# Mutational analysis of an antibody Fv against a *Planktomarina* DUF2513 domain-containing protein

Target, a DUF2513 domain-containing protein from *Planktomarina*: MKSDDDFIRQLLLECEQSDDIHLVARLRLNPSNDELKRYHHIKLLSDAGYFTPVGKHVYRMTNQGYDYLEAIKNETVWAKTKEEVTKLGGATVDMIKDIAVALIKREFAEKLGISL

Starting Fv, with each chain numbered sequentially: VH: EVQLQESGPSLVKPSQTLSLTCSVTGDSVTRDEWSWIRKFPGNKLEYMGYIDIFGDTVYHPSLKSRISITRDTSKNQYYLQLNSVTTEDTATYYCASDDGEVWGAGTTVTVSS VL: DIVLTQSPATLSVTPGDSVSLSCRASQSVYSNLHWYQQKSHESPRLLIKYASTRVSGIPSRFSGSGSGTDFTLSINSVETEDFGMYFCQQDFETPDTFGGGTKLEIK

Co-folded model of the target and the binder:
Amino acid sequence: MKSDDDFIRQLLLECEQSDDIHLVARLRLNPSNDELKRYHHIKLLSDAGYFTPVGKHVYRMTNQGYDYLEAIKNETVWAKTKEEVTKLGGATVDMIKDIAVALIKREFAEKLGISL
Amino acid sequence: EVQLQESGPSLVKPSQTLSLTCSVTGDSVTRDEWSWIRKFPGNKLEYMGYIDIFGDTVYHPSLKSRISITRDTSKNQYYLQLNSVTTEDTATYYCASDDGEVWGAGTTVTVSS
Amino acid sequence: DIVLTQSPATLSVTPGDSVSLSCRASQSVYSNLHWYQQKSHESPRLLIKYASTRVSGIPSRFSGSGSGTDFTLSINSVETEDFGMYFCQQDFETPDTFGGGTKLEIK
């Protein structure tokens, strides 16, 4: 579970860093377990609305995917988010986003001296 | 080593159904995506469709009403069925891995009365 | 359908010449453009996948470049076994389509 969430975060970072902001999810002949894992996660994120197919095996990040990435992109926020997810015994991608957003809002409130 | 071999009739009459078999060795038919491609007289290539690892198919829109791609896990084969053929379906038919890395030798099918 | 226009239709060269083959797509296919060689009486052979990635076992004299709509296959120092047909293919959008081909022939 921890490595899967880190893997998802790295996929989103990889996609953002490409010039055309896309991923290719193609299985090669005799795929490795790592290739199957990547393929499966891209398909799941597409089903959840974080990627959208734009061609055969080609995906781009949606606005929802960008919003998730922005919430978890900061290393400190991500580390704290993973701690909270572990305490819960796991979380959906949407729950992870909500936790990360809440931690960001708390940090901004502390910087501005605002009580939440 | 993955190998593909087409088999089926070389001559089909107009309005009949063209049925081709692709025999797969060296890989399971369920572990990859498999396609059918044809080459018309005059060296024009047409991608007809594929079957994915889940058994779902995607077809060329112009063929969708006449084409079926299926597979048989126990025989490690996948199939092309093209209904209501005309002389315009005369071509060399290839099976291939959908990533294009492995192709069969091709089988020439003539549609003639 | 995405139309792939290959030029020239025929390219006559002497072994040792270096050549470039063009493929232009009617709309962006990003990097989902692949190059095949087909010699007489043979099946197509994948040379370059995803615009620029040489397939294992393909000689280094073959290279691909481009993205979006304009793609080039380059053959540095053509050898006698290189003569034949060359096709580009896009698999970005259904249906997959092929270009009309370029015939590379001996001068």

Nothing was measured in the laboratory; all structures and effects on binding were computed.

## 1. Heavy-chain p.Asp32Arg

Heavy-chain p.Asp32Arg, placed in CDR-H1 of the starting design, shifted predicted binding unfavorably. The aspartate had rested against target Leu29, whereas the variant could not be placed reliably on the target. A long, positive side chain may have been unwelcome near target Arg26 and Arg28. The starting design remained the running best.

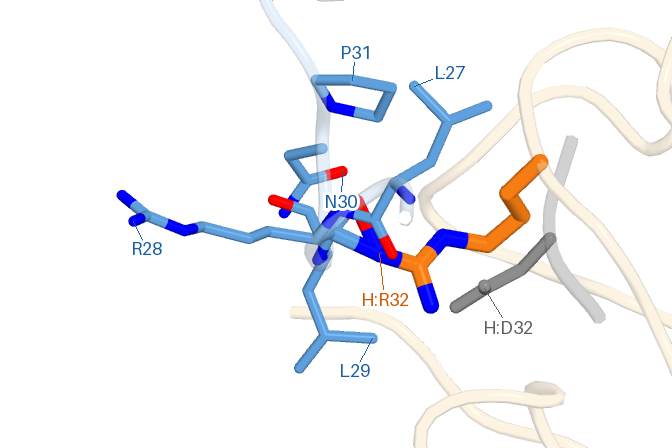
Heavy-chain p.Asp32Arg beside target Leu27 to Pro31, with the old side chain in gray, the new one in orange and the target in blue. Here and below, any dashes link polar atoms that lie close in one sampled model; the description keeps to bonds found in a majority of the models.

## 2. Heavy-chain p.Asp32Asn

With heavy-chain p.Asp32Asn, the binder was predicted to be tighter than the running best. The asparagine exchanged packing on target Leu29 for a hydrogen bond to the backbone of target Arg28, plausibly because an amide can donate a hydrogen bond where a carboxylate cannot.

Heavy-chain Glu101 now met target Leu29, and light-chain Tyr50 met target Arg26. A like-charge approach between light-chain Lys49 and target Arg28 disappeared, as did the salt bridge from heavy-chain Asp98 to target Arg26. The mutation was carried forward.

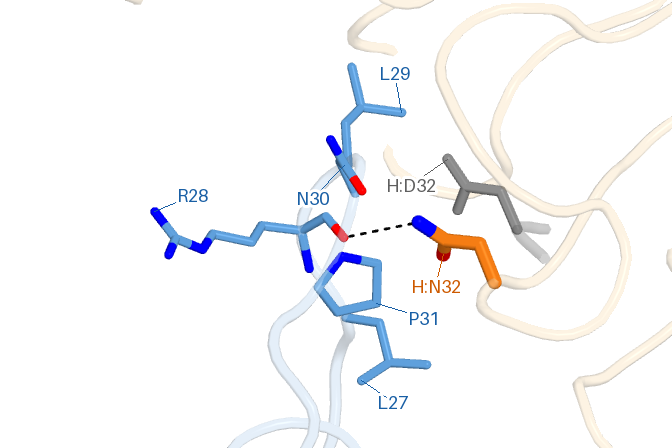
Heavy-chain p.Asp32Asn beside target Leu27, Arg28, Leu29, Asn30 and Pro31.

## 3. Heavy-chain p.Asn32Arg, p.Glu33Ser and p.Thr57Ile

Following heavy-chain p.Asn32Arg, p.Glu33Ser and p.Thr57Ile, the modelled complex was far less stable, and no reliable binding geometry emerged. In the running best, heavy-chain Asn32 had bonded to the backbone of target Arg28, and heavy-chain Glu33 to target Tyr39 and His57; Thr57, in CDR-H2, had made no lasting contact. Arginine at position 32 had already been unfavorable alone, but the share of each mutation could not be separated. None was kept.

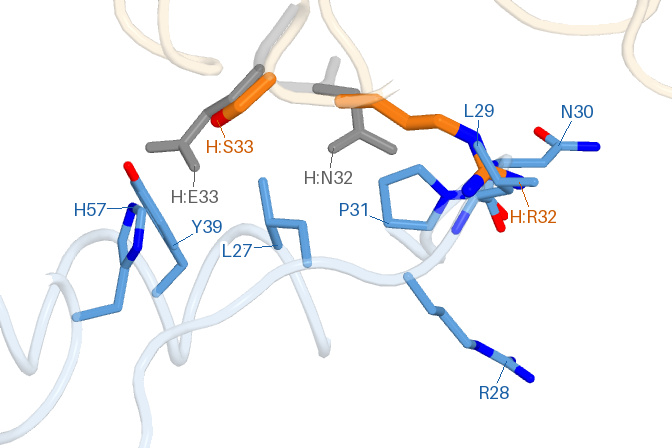
Heavy-chain p.Asn32Arg and p.Glu33Ser, overlaid on the earlier design's pose, with target Leu27 to Pro31, Tyr39 and His57.

## 4. Light-chain p.Asn32Phe

Light-chain p.Asn32Phe, in CDR-L1, seemed to help binding in the model. The asparagine had only grazed target Lys56 and Val58, while the phenylalanine packed against target Val24, Arg26 and Val58. A broad ring probably suited this surface, since it can cover valines and lie along an arginine. Light-chain Tyr30 also reached target His22, heavy-chain Tyr50 reached target His57, and the backbone of light-chain Asp91 bonded to target Arg26. This variant became the running best.

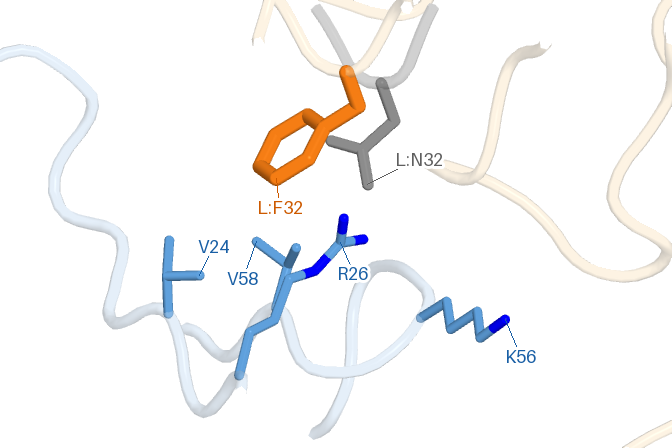
Light-chain p.Asn32Phe with target Val24, Arg26, Lys56 and Val58.

## 5. Light-chain p.Thr94Asp

The model estimated that light-chain p.Thr94Asp, in CDR-L3, did not appreciably change binding. Both side chains merely brushed target Lys56. The added negative charge formed no salt bridge with that lysine, and the threonine was retained.

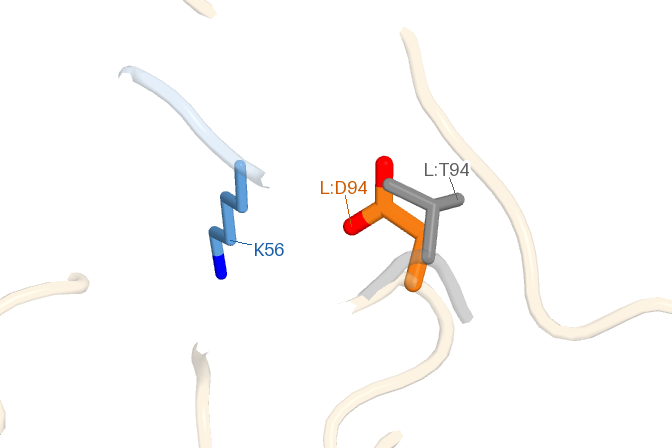
Light-chain p.Thr94Asp near target Lys56.

## 6. Light-chain p.Phe32Val

Light-chain p.Phe32Val fell below the running best in predicted binding. The valine kept none of the ring's packing on target Val24, Arg26 and Val58, and the neighboring contacts gained in step 4 were lost. Heavy-chain Asp98 recovered its salt bridge to target Arg26, apparently without compensating. Hydrophobicity without reach seemed insufficient here, and the phenylalanine stayed.

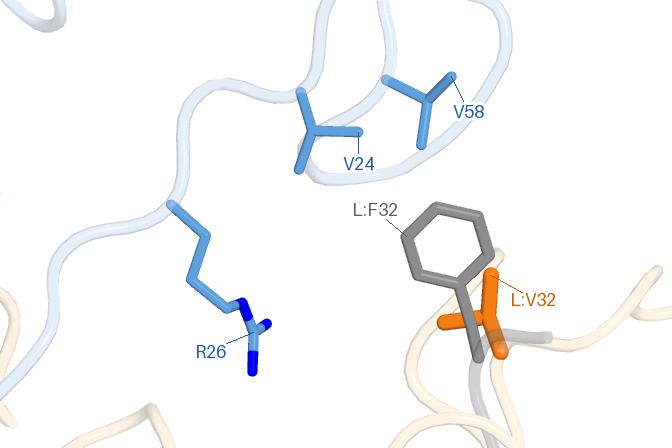
Light-chain p.Phe32Val with target Val24, Arg26 and Val58.

## 7. Heavy-chain p.Asp52Val

Placing heavy-chain p.Asp52Val in CDR-H2 left predicted binding about where it was. The aspartate had skimmed target Tyr39, and the valine skimmed target Tyr39 and His57. Heavy-chain Ile53 gained packing on target Leu27, while heavy-chain Arg31 and Tyr50 lost theirs on target Leu36 and His57, respectively. These changes may have offset one another. The mutation was not adopted.

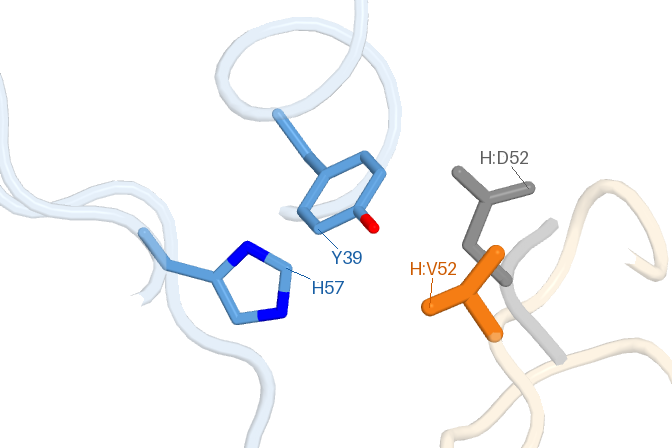
Heavy-chain p.Asp52Val near target Tyr39 and His57.

## 8. Heavy-chain p.Tyr50Arg

The binder carrying heavy-chain p.Tyr50Arg, in CDR-H2, was expected to be looser than the running best. The tyrosine had packed against target Lys56 and His57. The arginine still touched the lysine but set a positive charge beside it. Hydrogen bonds from heavy-chain Glu33 to target His57 and from heavy-chain Tyr47 to target Lys56 also broke. Loss of the ring, compounded by repulsion, was a plausible cause, and the tyrosine was kept.

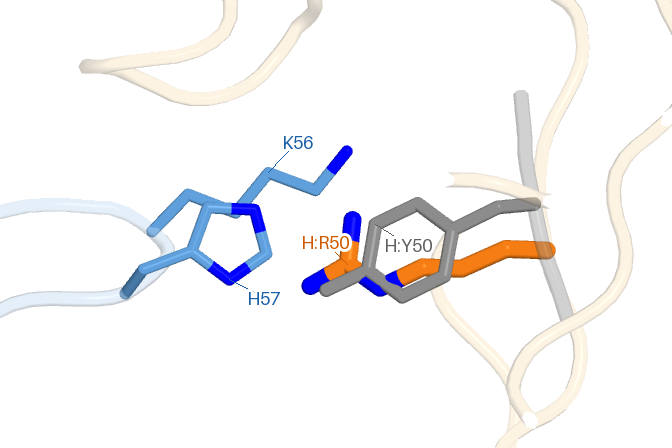
Heavy-chain p.Tyr50Arg with target Lys56 and His57.

## 9. Light-chain p.Tyr30Arg

After light-chain p.Tyr30Arg, in CDR-L1, the modelled complex was about equally stable. Packing on target His22 gave way to glancing contacts with target Asp20, His22, Val54 and Val58, with no salt bridge to the aspartate. Some packing on target His57 and Arg26 was lost elsewhere, so the contacts did not explain the even result. The running best was unchanged.

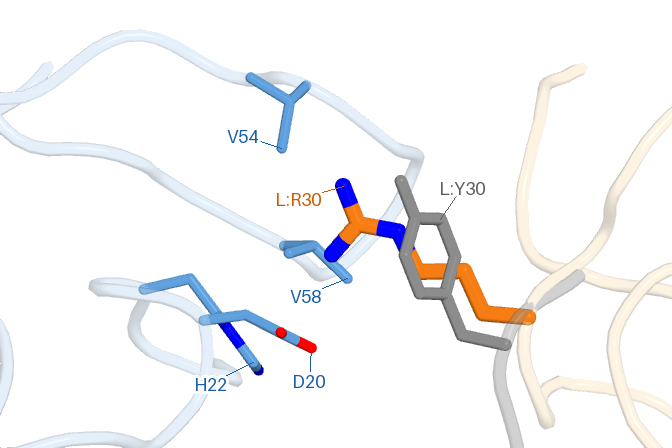
Light-chain p.Tyr30Arg with target Asp20, His22, Val54 and Val58.

## 10. Heavy-chain p.Gly26Ser

Heavy-chain p.Gly26Ser, in CDR-H1, seemed not to matter for predicted binding. The glycine had lain at the edge of target Asn30, and the serine hydrogen-bonded to that residue through its own backbone. The new hydroxyl found no target partner, and the mutation was set aside.

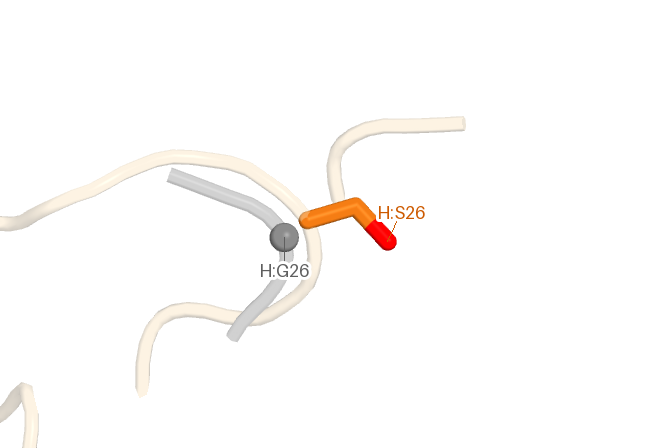
Heavy-chain p.Gly26Ser, with no target residue close enough to be drawn.

## 11. Heavy-chain p.Asp99Thr

Heavy-chain p.Asp99Thr, in CDR-H3, was estimated to make little difference to binding. The aspartate had lightly touched target Leu27, Arg28 and Leu29, and the threonine was similarly marginal at target Arg26 and Leu27. Heavy-chain Glu101 gained a hydrogen bond to the backbone of target Leu29, while light-chain Asp91 lost its backbone bond to target Arg26. The charge at position 99 appeared dispensable, but the mutation was not carried forward.

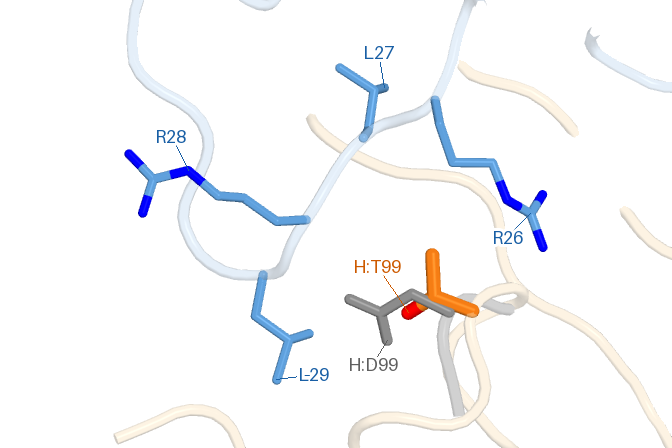
Heavy-chain p.Asp99Thr beside target Arg26, Leu27, Arg28 and Leu29.

## 12. Heavy-chain p.Phe54Met with light-chain p.Phe32Tyr and p.Val55Leu

Heavy-chain p.Phe54Met, together with light-chain p.Phe32Tyr and p.Val55Leu, placed the design above the running best in predicted binding. Light-chain Tyr32 preserved the packing on target Val24, Arg26 and Val58 and added a hydrogen bond to target His22.

In CDR-H2, the phenylalanine had covered Tyr39, His40 and Lys43 of a target helix. The methionine touched only target His40, while adjacent heavy-chain Ile53 gained packing on target Leu27 and His40. Light-chain position 55, in CDR-L2, had no persistent contact before or after. The tyrosine hydroxyl offered a plausible explanation, but no variant isolated it. All three mutations were carried forward.

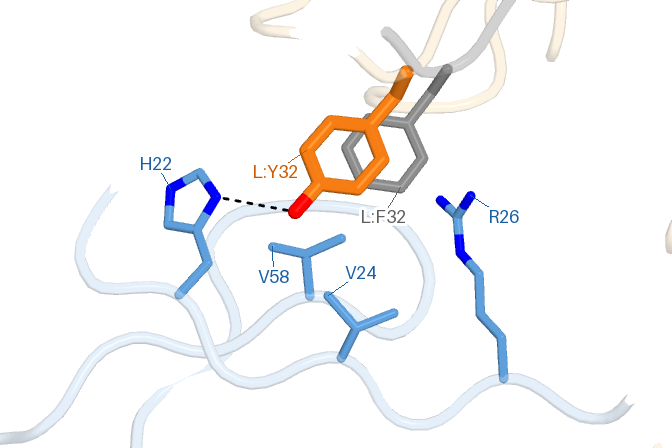
Light-chain p.Phe32Tyr with target His22, Val24, Arg26 and Val58.

## 13. Heavy-chain p.Tyr50His

Heavy-chain p.Tyr50His moved predicted binding in an unfavorable direction. The smaller, more polar ring scarcely reached target Lys56 and no longer packed on target His57. Heavy-chain Asp98 engaged target Arg26, while light-chain Asp91 lost its backbone bond there. Aromatic character alone apparently could not replace the tyrosine, which was retained.

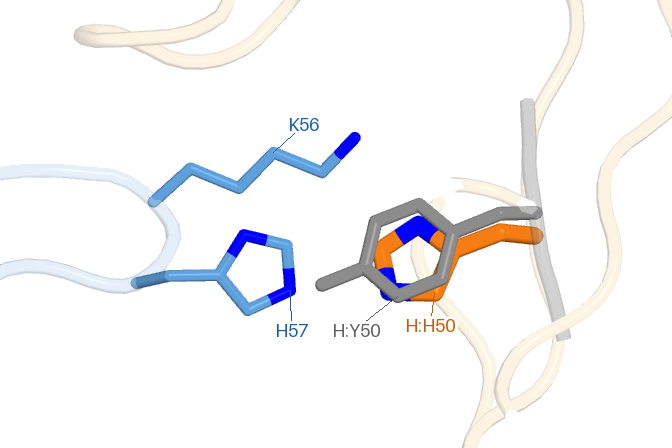
Heavy-chain p.Tyr50His with target Lys56 and His57.

## 14. Heavy-chain p.Val102Ile

With heavy-chain p.Val102Ile, in CDR-H3, predicted affinity was on par with the running best. Both branched side chains packed against target Leu29, and no other contact changed. Valine probably already supplied the nonpolar surface this leucine could use, and it stayed.

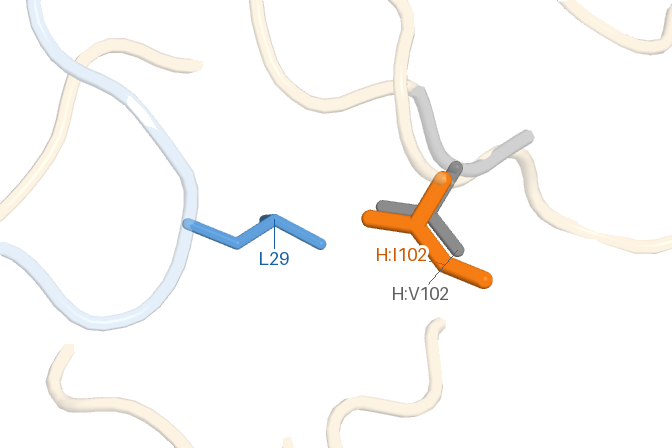
Heavy-chain p.Val102Ile beside target Leu29.

## 15. Heavy-chain p.Met54Phe and p.Glu101Gln with light-chain p.Tyr32His

Following heavy-chain p.Met54Phe and p.Glu101Gln with light-chain p.Tyr32His, the complex was computed to be much less stable. Light-chain His32 lost the hydrogen bond to target His22 and the packing on target Arg26, and only grazed target Val24 and Val58. Heavy-chain Phe54 packed on target His40 and Lys43, though heavy-chain Ile53 left target Leu27. In CDR-H3, Gln101 touched target Leu29 as the glutamate had. The histidine was a likely contributor, in keeping with step 6, but its effect was not isolated. The set was discarded.

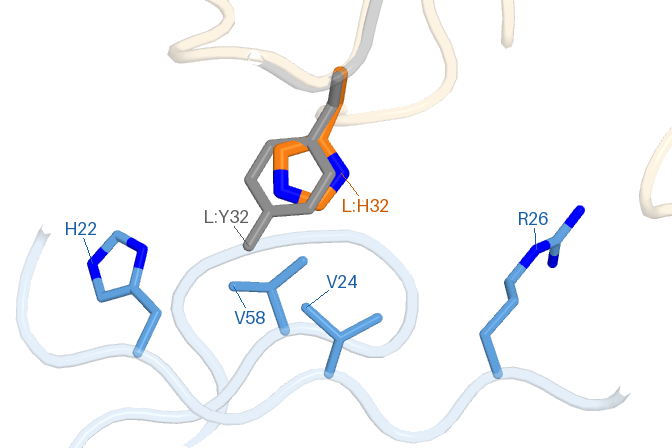
Light-chain p.Tyr32His with target His22, Val24, Arg26 and Val58.

## 16. Heavy-chain p.Tyr50Val

Heavy-chain p.Tyr50Val seemed to hurt binding in the model. The short side chain held neither target Lys56 nor His57, and target Arg26 again exchanged light-chain Asp91 for heavy-chain Asp98 as its backbone partner. Taken with the arginine and histidine variants, this suggested that a large, uncharged ring was needed to span both target residues. The tyrosine remained.

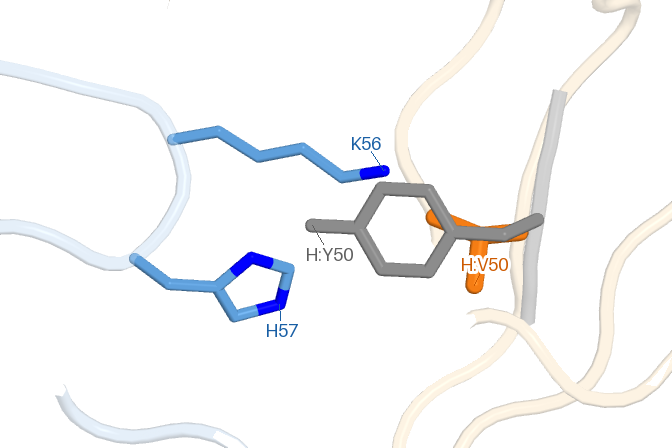
Heavy-chain p.Tyr50Val with target Lys56 and His57.

## 17. Heavy-chain p.Met54Leu

The model estimated essentially no change in binding from heavy-chain p.Met54Leu. The leucine gave up the methionine's packing on target His40 and made no stable contact of its own, which suggested that this packing contributed little. The methionine was kept.

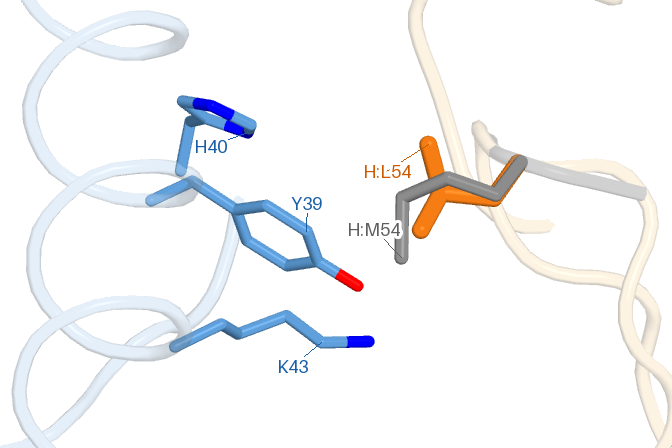
Heavy-chain p.Met54Leu near target Tyr39, His40 and Lys43.

## 18. Heavy-chain p.Gly26Phe

Heavy-chain p.Gly26Phe came out level with the running best in predicted binding. By this stage the glycine backbone already bonded to target Asn30, and the phenylalanine backbone did the same. Heavy-chain Arg31 gained packing on target Leu36, but the ring itself added no contact. As with serine, the side chain seemed immaterial, and the glycine stayed.

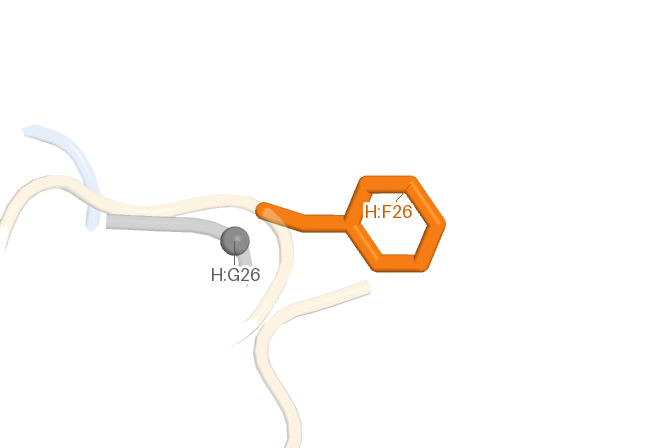
Heavy-chain p.Gly26Phe, with no target residue near enough to be drawn.

## The final design and the preferences of the target

The best design overall came from step 12. Relative to the start, it carried heavy-chain p.Asp32Asn and p.Phe54Met and light-chain p.Asn32Tyr and p.Val55Leu. Its predicted binding was far better than that of the starting design, although the interface was modelled with only moderate confidence.

Final sequence: VH: EVQLQESGPSLVKPSQTLSLTCSVTGDSVTRNEWSWIRKFPGNKLEYMGYIDIMGDTVYHPSLKSRISITRDTSKNQYYLQLNSVTTEDTATYYCASDDGEVWGAGTTVTVSS VL: DIVLTQSPATLSVTPGDSVSLSCRASQSVYSYLHWYQQKSHESPRLLIKYASTRLSGIPSRFSGSGSGTDFTLSINSVETEDFGMYFCQQDFETPDTFGGGTKLEIK

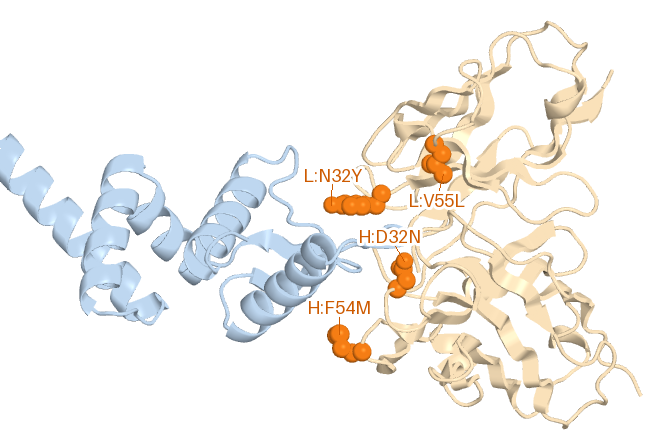
The whole final complex, with the target in pale blue, the binder in pale orange and the side chains that differ from the start as orange spheres.

The predictions favored specific side chains at three positions. Light-chain position 32 called for a large aromatic ring over target Val24, Arg26 and Val58, with tyrosine also able to hydrogen-bond to target His22. Heavy-chain position 50 favored tyrosine across target Lys56 and His57. Heavy-chain position 32 favored asparagine, a compact, neutral partner for the backbone of target Arg28.

Other modelled contacts supported these, although none was removed in isolation. Heavy-chain Asp98 and light-chain Asp96 formed salt bridges with target Lys56, and light-chain Asp91 with target Arg26. Heavy-chain Glu33 bonded to target Tyr39 and His57, while heavy-chain Ile53 and light-chain Phe92 supplied nonpolar packing. The substitutions tested alone at heavy-chain positions 26, 52, 54, 99 and 102 and light-chain positions 30 and 94 made little predicted difference.

The predictions argued against arginine at heavy-chain positions 32 and 50, both near basic target residues, and against smaller side chains in place of the large rings at heavy-chain position 50 and light-chain position 32.